Point mutations in a nanobody designed against a Sutterellaceae UPF0033 domain-containing protein

Target sequence, possibly a single domain of the protein: MLDLRGMACPLPVLRTKKALAKKAAGDVVEVLTDDPHAVPDIRLFCEQSGHILVAQEMQADGKTTKHVVKHRP

Starting nanobody (VHH) sequence: QVQLVESGGSLVQPGGSLRLSCAASGRTSSIEAIGWFRQAPGKEREFVAAIILDIGLINYADSAKGRFTLSRDNTKNTVYLQMNSLKPDDTAVYYCAAFEDDDDDSYSYDDGYWGQGTQVTVSS

Here is the predicted structure of the unmutated complex.
Amino acid sequence: MLDLRGMACPLPVLRTKKALAKKAAGDVVEVLTDDPHAVPDIRLFCEQSGHILVAQEMQADGKTTKHVVKHRP
Amino acid sequence: QVQLVESGGSLVQPGGSLRLSCAASGRTSSIEAIGWFRQAPGKEREFVAAIILDIGLINYADSAKGRFTLSRDNTKNTVYLQMNSLKPDDTAVYYCAAFEDDDDDSYSYDDGYWGQGTQVTVSS
């Protein structure tokens, strides 16, 4: 679980990229963000990089999003 | 250490265009992201656009999409912000910032490199 709440663009994407670089194919990283712009930014990152965006789930507090990203094959 | 110098800020009329430049010098090989931020008087600094250099991914704030274009020099030492269809709400000091590839989990905006800013004023 990578907690990136309190960070705004471009840091959520940058830190997510760094976390995935330390993983193997098929590994999963869970990321928490509270910057609304992180949602489309992380989606675009996954589309461009080939990593699989499994889910983006708004949490119970109504401002935190959990991103579930699977390292590309 | 890295130095950033912004230029291109000016007074323009609504609907006008302006191109900002950010020149980076020093130990730039460790820089992974470069972007533009802005701060209007009495407001918090807000993100405008940034590029993740090694993959070429560009992110835009909603307020910039469709009007602003971030690009970079072939040397990768300079990034530009082309601003079209400018509105009075775009009036701000525009800052360039650069962020390193650092394994420190506490890395934040305050650990990045920031320029001194260039004033953009959109007024008739």

The site on the target consists of a loop, A8 to P10, and helical surfaces on either side. One side offers nonpolar L11, V13 and L14 alongside basic R15, K17, K18 and K22, and the other offers H37, D41, L44, F45 and Q48. The starting binder reaches the basic residues through acidic side chains in its CDR loops, and the second surface mainly through CDR2. Both chains are numbered sequentially, without an antibody numbering scheme.

All structures and binding changes are computed, not measured, and reflect how a structure prediction model rates each interface. Each mutant is made from and compared with the template, the best design so far.

The mutation D54→V replaces a CDR2 aspartate that forms a salt bridge with target K17. In its presence, predicted binding appears greatly enhanced, and the mutant becomes the template. V54 packs against K17, and the interface shifts: binder A33, F47 and I52 gain contacts with target P10, H37 and C9, respectively, while binder A50, I52 and L57 lose those with P10, K17 and F45. Lysine has a long hydrocarbon stem, and nonpolar contact with it may allow a better overall fit than the charge pair does.

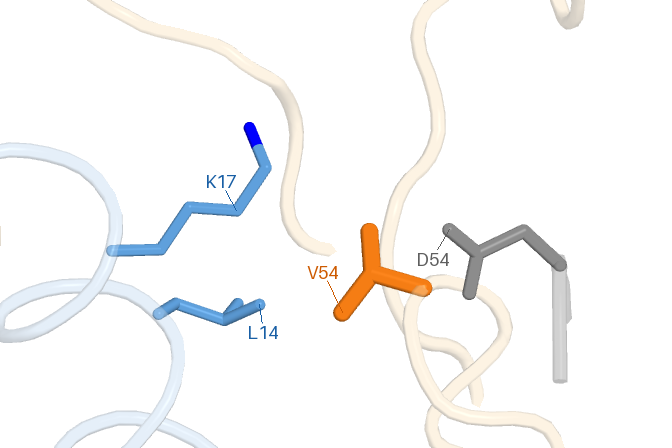
D54→V near target L14 and K17, with the old binder laid onto the new pose; the old side chain is gray, the new one orange and target residues blue. Throughout, dashed lines are the polar contacts of just the one model drawn; the text follows the consensus of the predictions, so the two can differ.

V54→N exchanges that valine, packed on target K17, for a neutral polar residue. What this does is sharply reduce predicted binding. The model cannot place the binder with confidence, so no new contacts can be assigned. Removing the original charge is evidently insufficient, which suggests that the nonpolar character of valine matters.

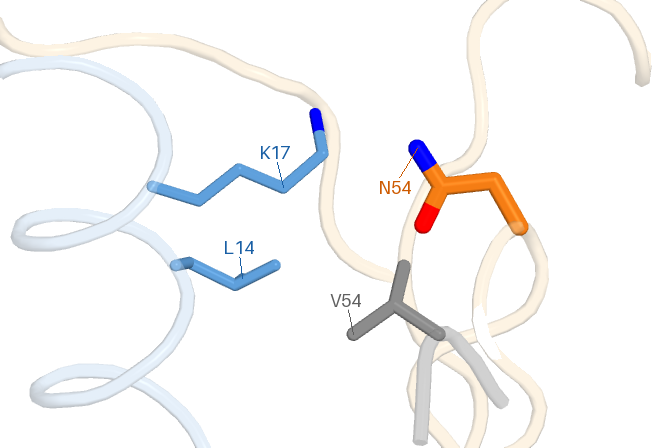
V54→N near target L14 and K17.

In CDR3, D105→Q alters a residue with a backbone hydrogen bond to target R15 and a salt bridge to K22. The predicted affinity is similar to that of the template, which is kept. Q105 has no stable target contact, and several nearby contacts disappear, but binder S106 gains a backbone hydrogen bond to R15. The loop seems able to rearrange at little cost.

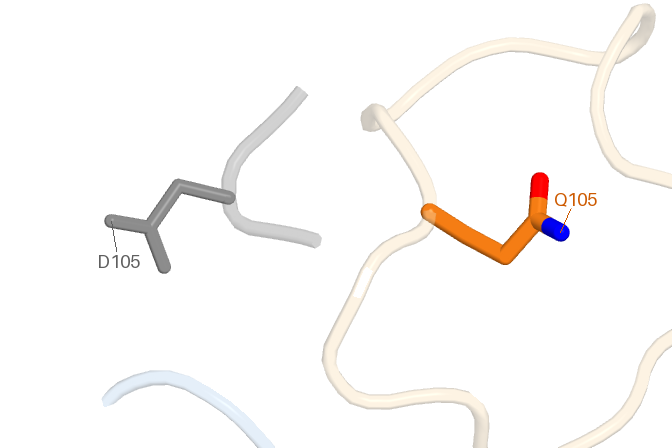
D105→Q, with the old binder laid onto the new pose and no target residue close enough to draw.

F99→W enlarges a CDR3 ring that rests on target P10 and L11. With this mutation, modelled binding appears essentially unaffected, and F99 stays. Tryptophan keeps those contacts and extends to target L14, while binder Y107 loses its packing on L11. Either aromatic residue probably covers this nonpolar patch adequately.

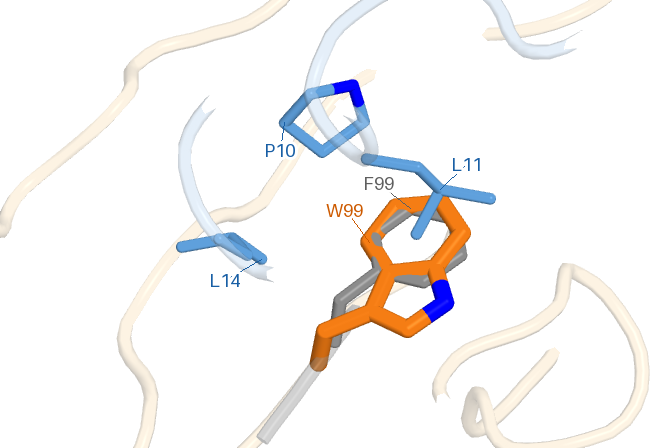
F99→W with target P10, L11 and L14.

S108→M changes a CDR3 serine that only grazes target L11. Its effect is to boost predicted binding, and the mutant becomes the template. M108 itself makes just marginal contact with target M7 and R15. Elsewhere, binder D102 and D111 gain salt bridges to target K18 and R15, respectively, and binder D104 gains a backbone hydrogen bond to K18, while binder D103, D105 and Y107 each give up an interaction. The benefit may be indirect, arising from a repositioned CDR3.

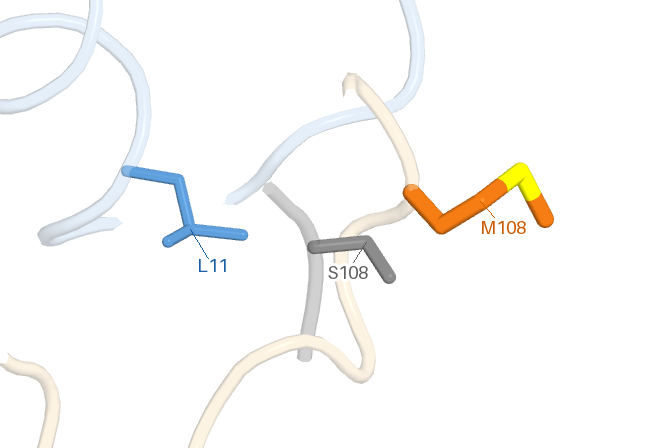
S108→M near target L11.

N59→T shortens a CDR2 residue that packs on target C9 and H37 and hydrogen-bonds to D41. Computed affinity for the target is far lower than the template's. T59 still bonds to D41 and packs against it, but no longer packs on C9 or H37. Binder E32, F47 and I52 also lose packing on target L14, H37 and C9. The hydrogen bond alone appears insufficient, and the shape of asparagine probably helps seat its neighbors.

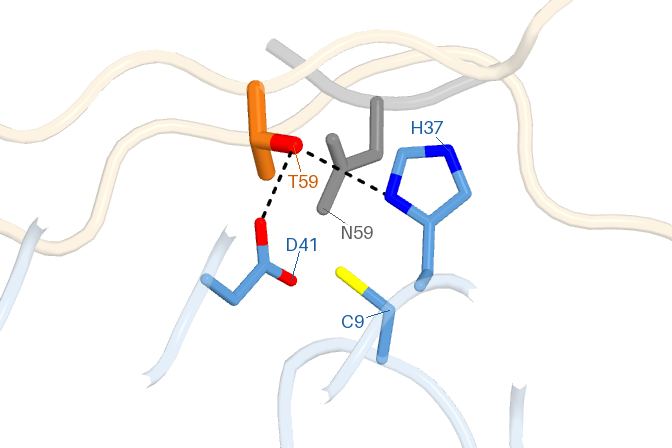
N59→T with target C9, H37 and D41.

A50→P alters a CDR2 alanine in faint contact with target C9. In the presence of proline, predicted binding appears greatly diminished. The contact with C9 stays faint. Binder F37 and Y107 gain packing on target P10 and R15, but binder I52 loses C9, Y60 loses its backbone hydrogen bond to target H37, and D111 loses its salt bridge to R15. Proline constrains the backbone and lacks an amide hydrogen, so it may distort the strand supporting CDR2.

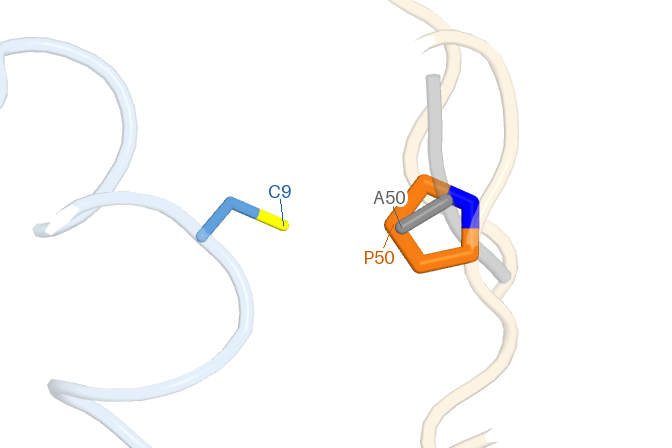
A50→P near target C9.

V54→D restores the starting aspartate where valine, in the current template, lightly brushes target L14, K17 and Q48. This sharply reduces predicted binding. The salt bridge to K17 returns, along with packing of binder A50 on target P10 and binder L57 on F45 and Q48. The contacts of binder A33, F47 and I52 that arrived with valine are lost. This near reversal suggests that position 54 influences how the whole binder sits.

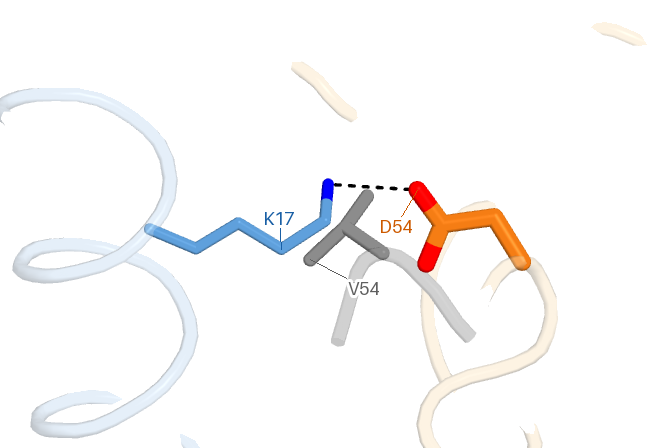
V54→D with target K17, the old binder laid onto the new pose.

E32→D shortens a CDR1 side chain that packs on target L14 and forms a salt bridge with K17. The mutant's expected affinity is lower than the template's. D32 keeps both interactions, while binder D101 gains a salt bridge to K17 and binder D111 loses its own to R15. These contacts do not clearly explain the decline, although the longer glutamate may reach its partners more comfortably.

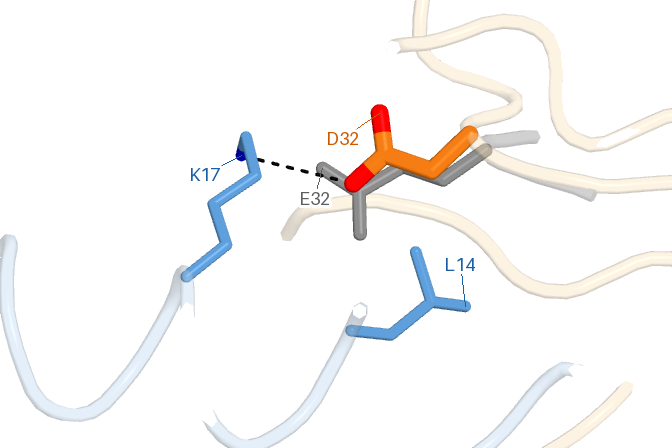
E32→D with target L14 and K17.

N59→P replaces the asparagine that touches target C9 and H37 and bonds to D41. Modelled binding appears strongly diminished. P59 retains only the packing on C9, and the salt bridge between binder D111 and target R15 is also lost. Neither threonine nor proline preserves the H37 contact, so asparagine may be favored for combining that packing with a hydrogen bond.

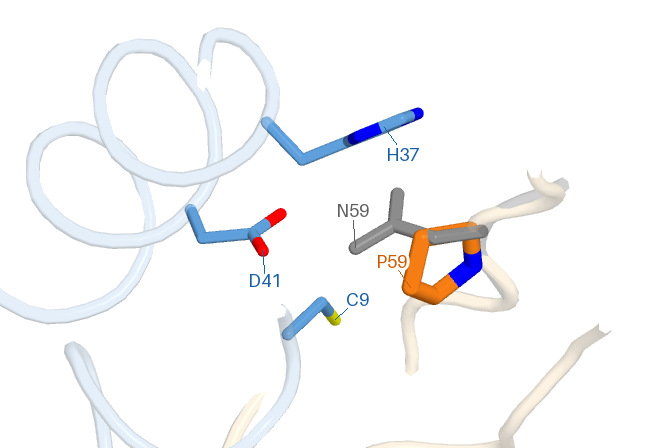
N59→P with target C9, H37 and D41.

D102→E lengthens a CDR3 residue that engages target K18 through both a backbone hydrogen bond and a salt bridge. What this does is leave predicted binding about as it was, and the template stands. E102 keeps the backbone bond but not the salt bridge, implying that this charge pair contributes little.

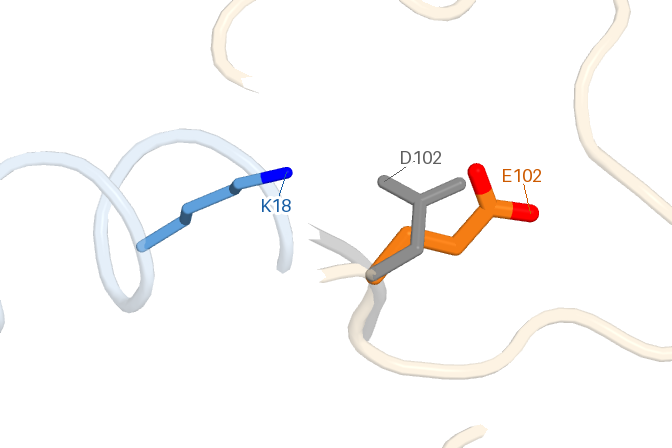
D102→E with target K18.

D104→V removes the charge from another CDR3 residue with a backbone hydrogen bond to target K18. Computed affinity is similar to the template's, and the mutation is not adopted. V104 makes the same bond, as is plausible for an interaction that does not use the binder's side chain.

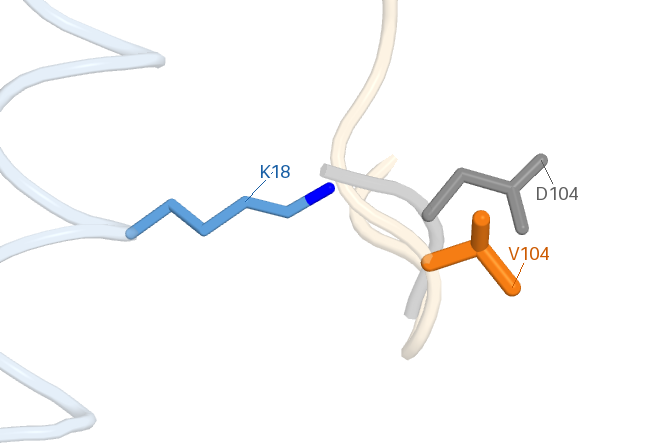
D104→V with target K18.

D101→Y replaces a CDR3 aspartate that now only skims target K17 and K18. In its presence, predicted binding appears enhanced, and the mutant becomes the template. Y101 packs on K18, with no other contact changes noted. The broad ring probably covers the lysine's hydrocarbon stem better than a short acid can, echoing the result at binder position 54.

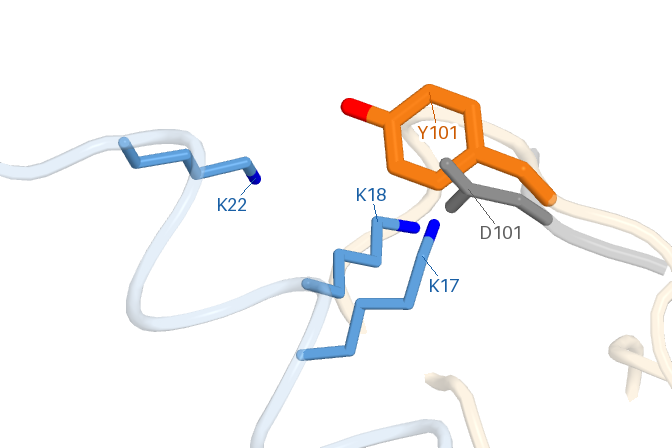
D101→Y near target K17, K18 and K22.

D111→Y changes a CDR3 aspartate that lies in marginal contact with target L11 and R15 in this template. The mutation reduces predicted binding. Y111 finds no stable partner on the target. D111 pairs with R15 in some of the models, so a lost electrostatic attraction is a possible cause, though the contacts here are too slight to establish it.

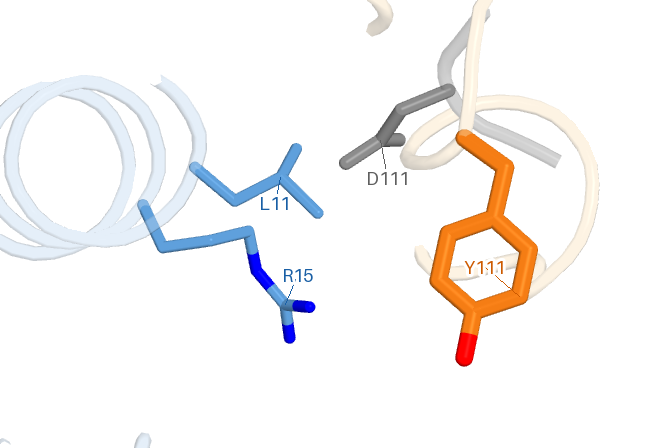
D111→Y near target L11 and R15.

Y107→Q removes a CDR3 ring that packs against target R15. Expected affinity is comparable to that of the template, which is retained. Q107 makes no lasting contact with the target, suggesting that the packing on R15 is dispensable.

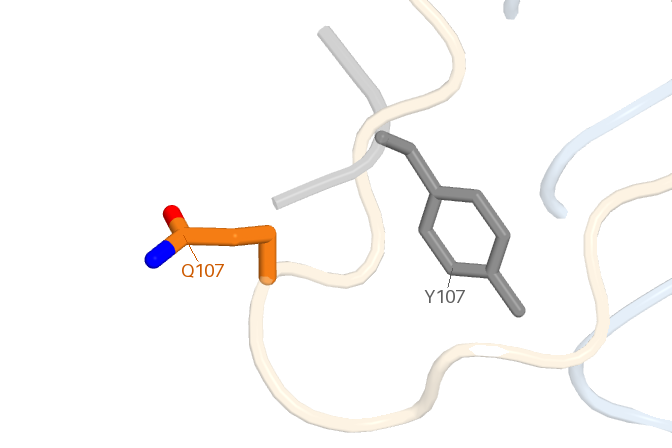
Y107→Q, with the old binder laid onto the new pose and no target residue close enough to draw.

Y107→F takes only the hydroxyl from the same tyrosine beside target R15. Predicted binding appears unaffected, and Y107 remains. Phenylalanine also lacks a persistent target contact, supporting the view that this position is peripheral.

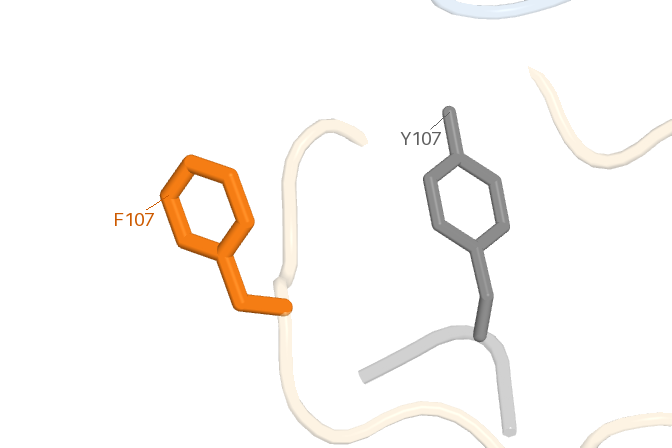
Y107→F, with the old binder laid onto the new pose and no target residue close enough to draw.

I52→A truncates a CDR2 side chain that packs on target C9, P10 and V13. Its effect is to reduce predicted binding severely. No reliable binding orientation emerges. Isoleucine likely serves as a hydrophobic anchor where the target's loop meets the helix, filling space that a methyl group cannot.

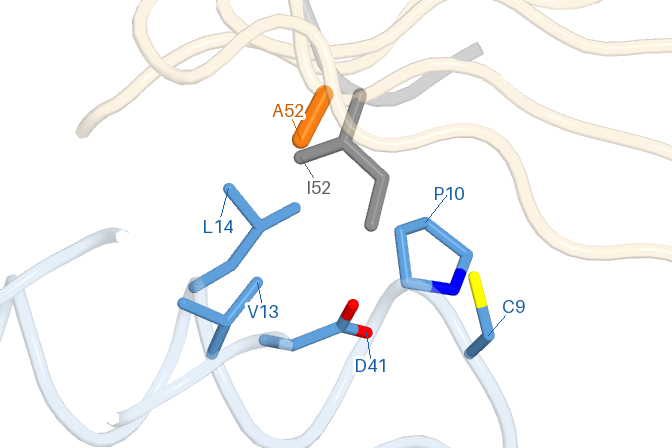
I52→A with target C9, P10, V13, L14 and D41.

Y101→G removes the side chain that lies against target K18. Modelled affinity is lower than the template's. G101 scarcely meets K18, binder D102 and D104 lose their backbone hydrogen bonds to it, and binder V54 loses its packing on K17. Since both aspartate and glycine fare worse than tyrosine, the ring's packing probably matters, and glycine may also loosen the loop.

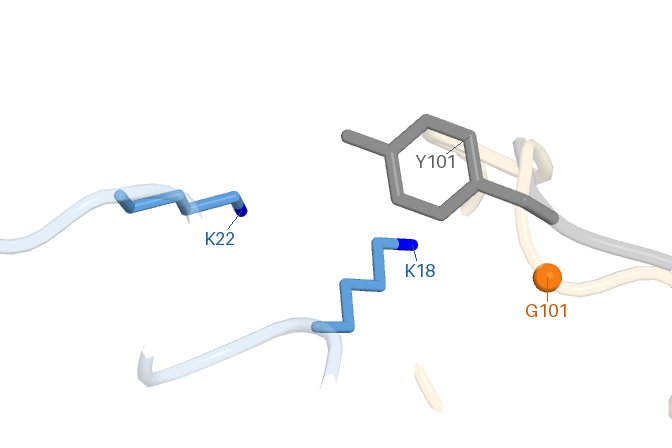
Y101→G near target K18 and K22.

F99→S puts a small polar residue in place of the ring that now covers target P10, L11 and L14. In its presence, predicted binding appears greatly diminished. S99 is left in only slight contact with that patch. Binder V54 gains packing on L14, while binder D104 loses its backbone bond to K18. Given that tryptophan is tolerated, the position seems to need a large nonpolar surface.

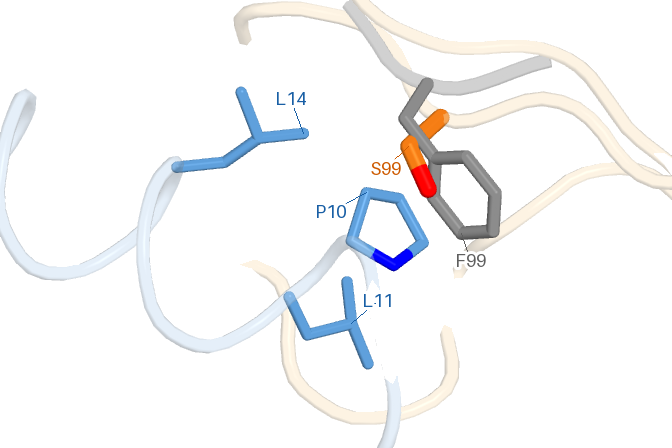
F99→S with target P10, L11 and L14.

The best design overall carries D54→V/D101→Y/S108→M. Its interface is modelled with confidence, and its predicted binding is far better than that of the starting nanobody.

Final sequence: QVQLVESGGSLVQPGGSLRLSCAASGRTSSIEAIGWFRQAPGKEREFVAAIILVIGLINYADSAKGRFTLSRDNTKNTVYLQMNSLKPDDTAVYYCAAFEYDDDDSYMYDDGYWGQGTQVTVSS

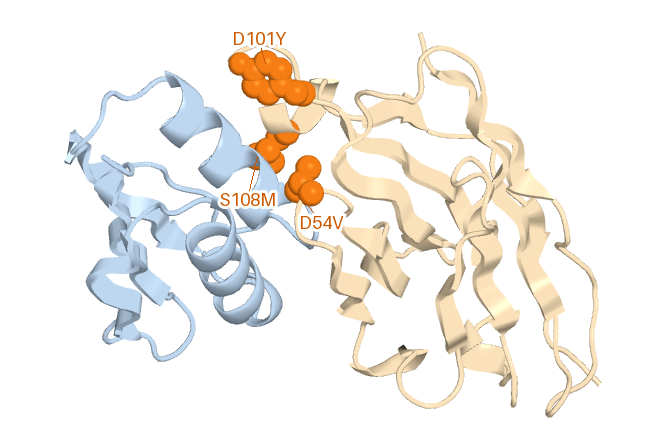
The final complex, with the target pale blue, the binder pale orange and side chains that differ from the start shown as orange spheres.

The predictions favor a binder that covers the target's C9 to L14 stretch with substantial nonpolar side chains: isoleucine at binder position 52 and a large aromatic at 99. They also favor asparagine at 59, which packs on target C9 and H37 while bonding to D41. Binder F47, I55, L57 and Y60 add contacts on this side of the site, but their roles are untested by mutation.

Along the target's basic helix, charge matching is only sometimes preferred. Valine at binder position 54 and tyrosine at 101, set against target K17 and K18, are predicted to outperform aspartate, whereas glutamate at 32 and aspartate at 111 are worth keeping. Methionine at 108 helps, perhaps by shaping CDR3, and positions 102, 104, 105 and 107 tolerate the substitutions tried. The predictions argue against small residues at 52, 99 or 101, aspartate or asparagine at 54, threonine at 59, and proline at 50 or 59.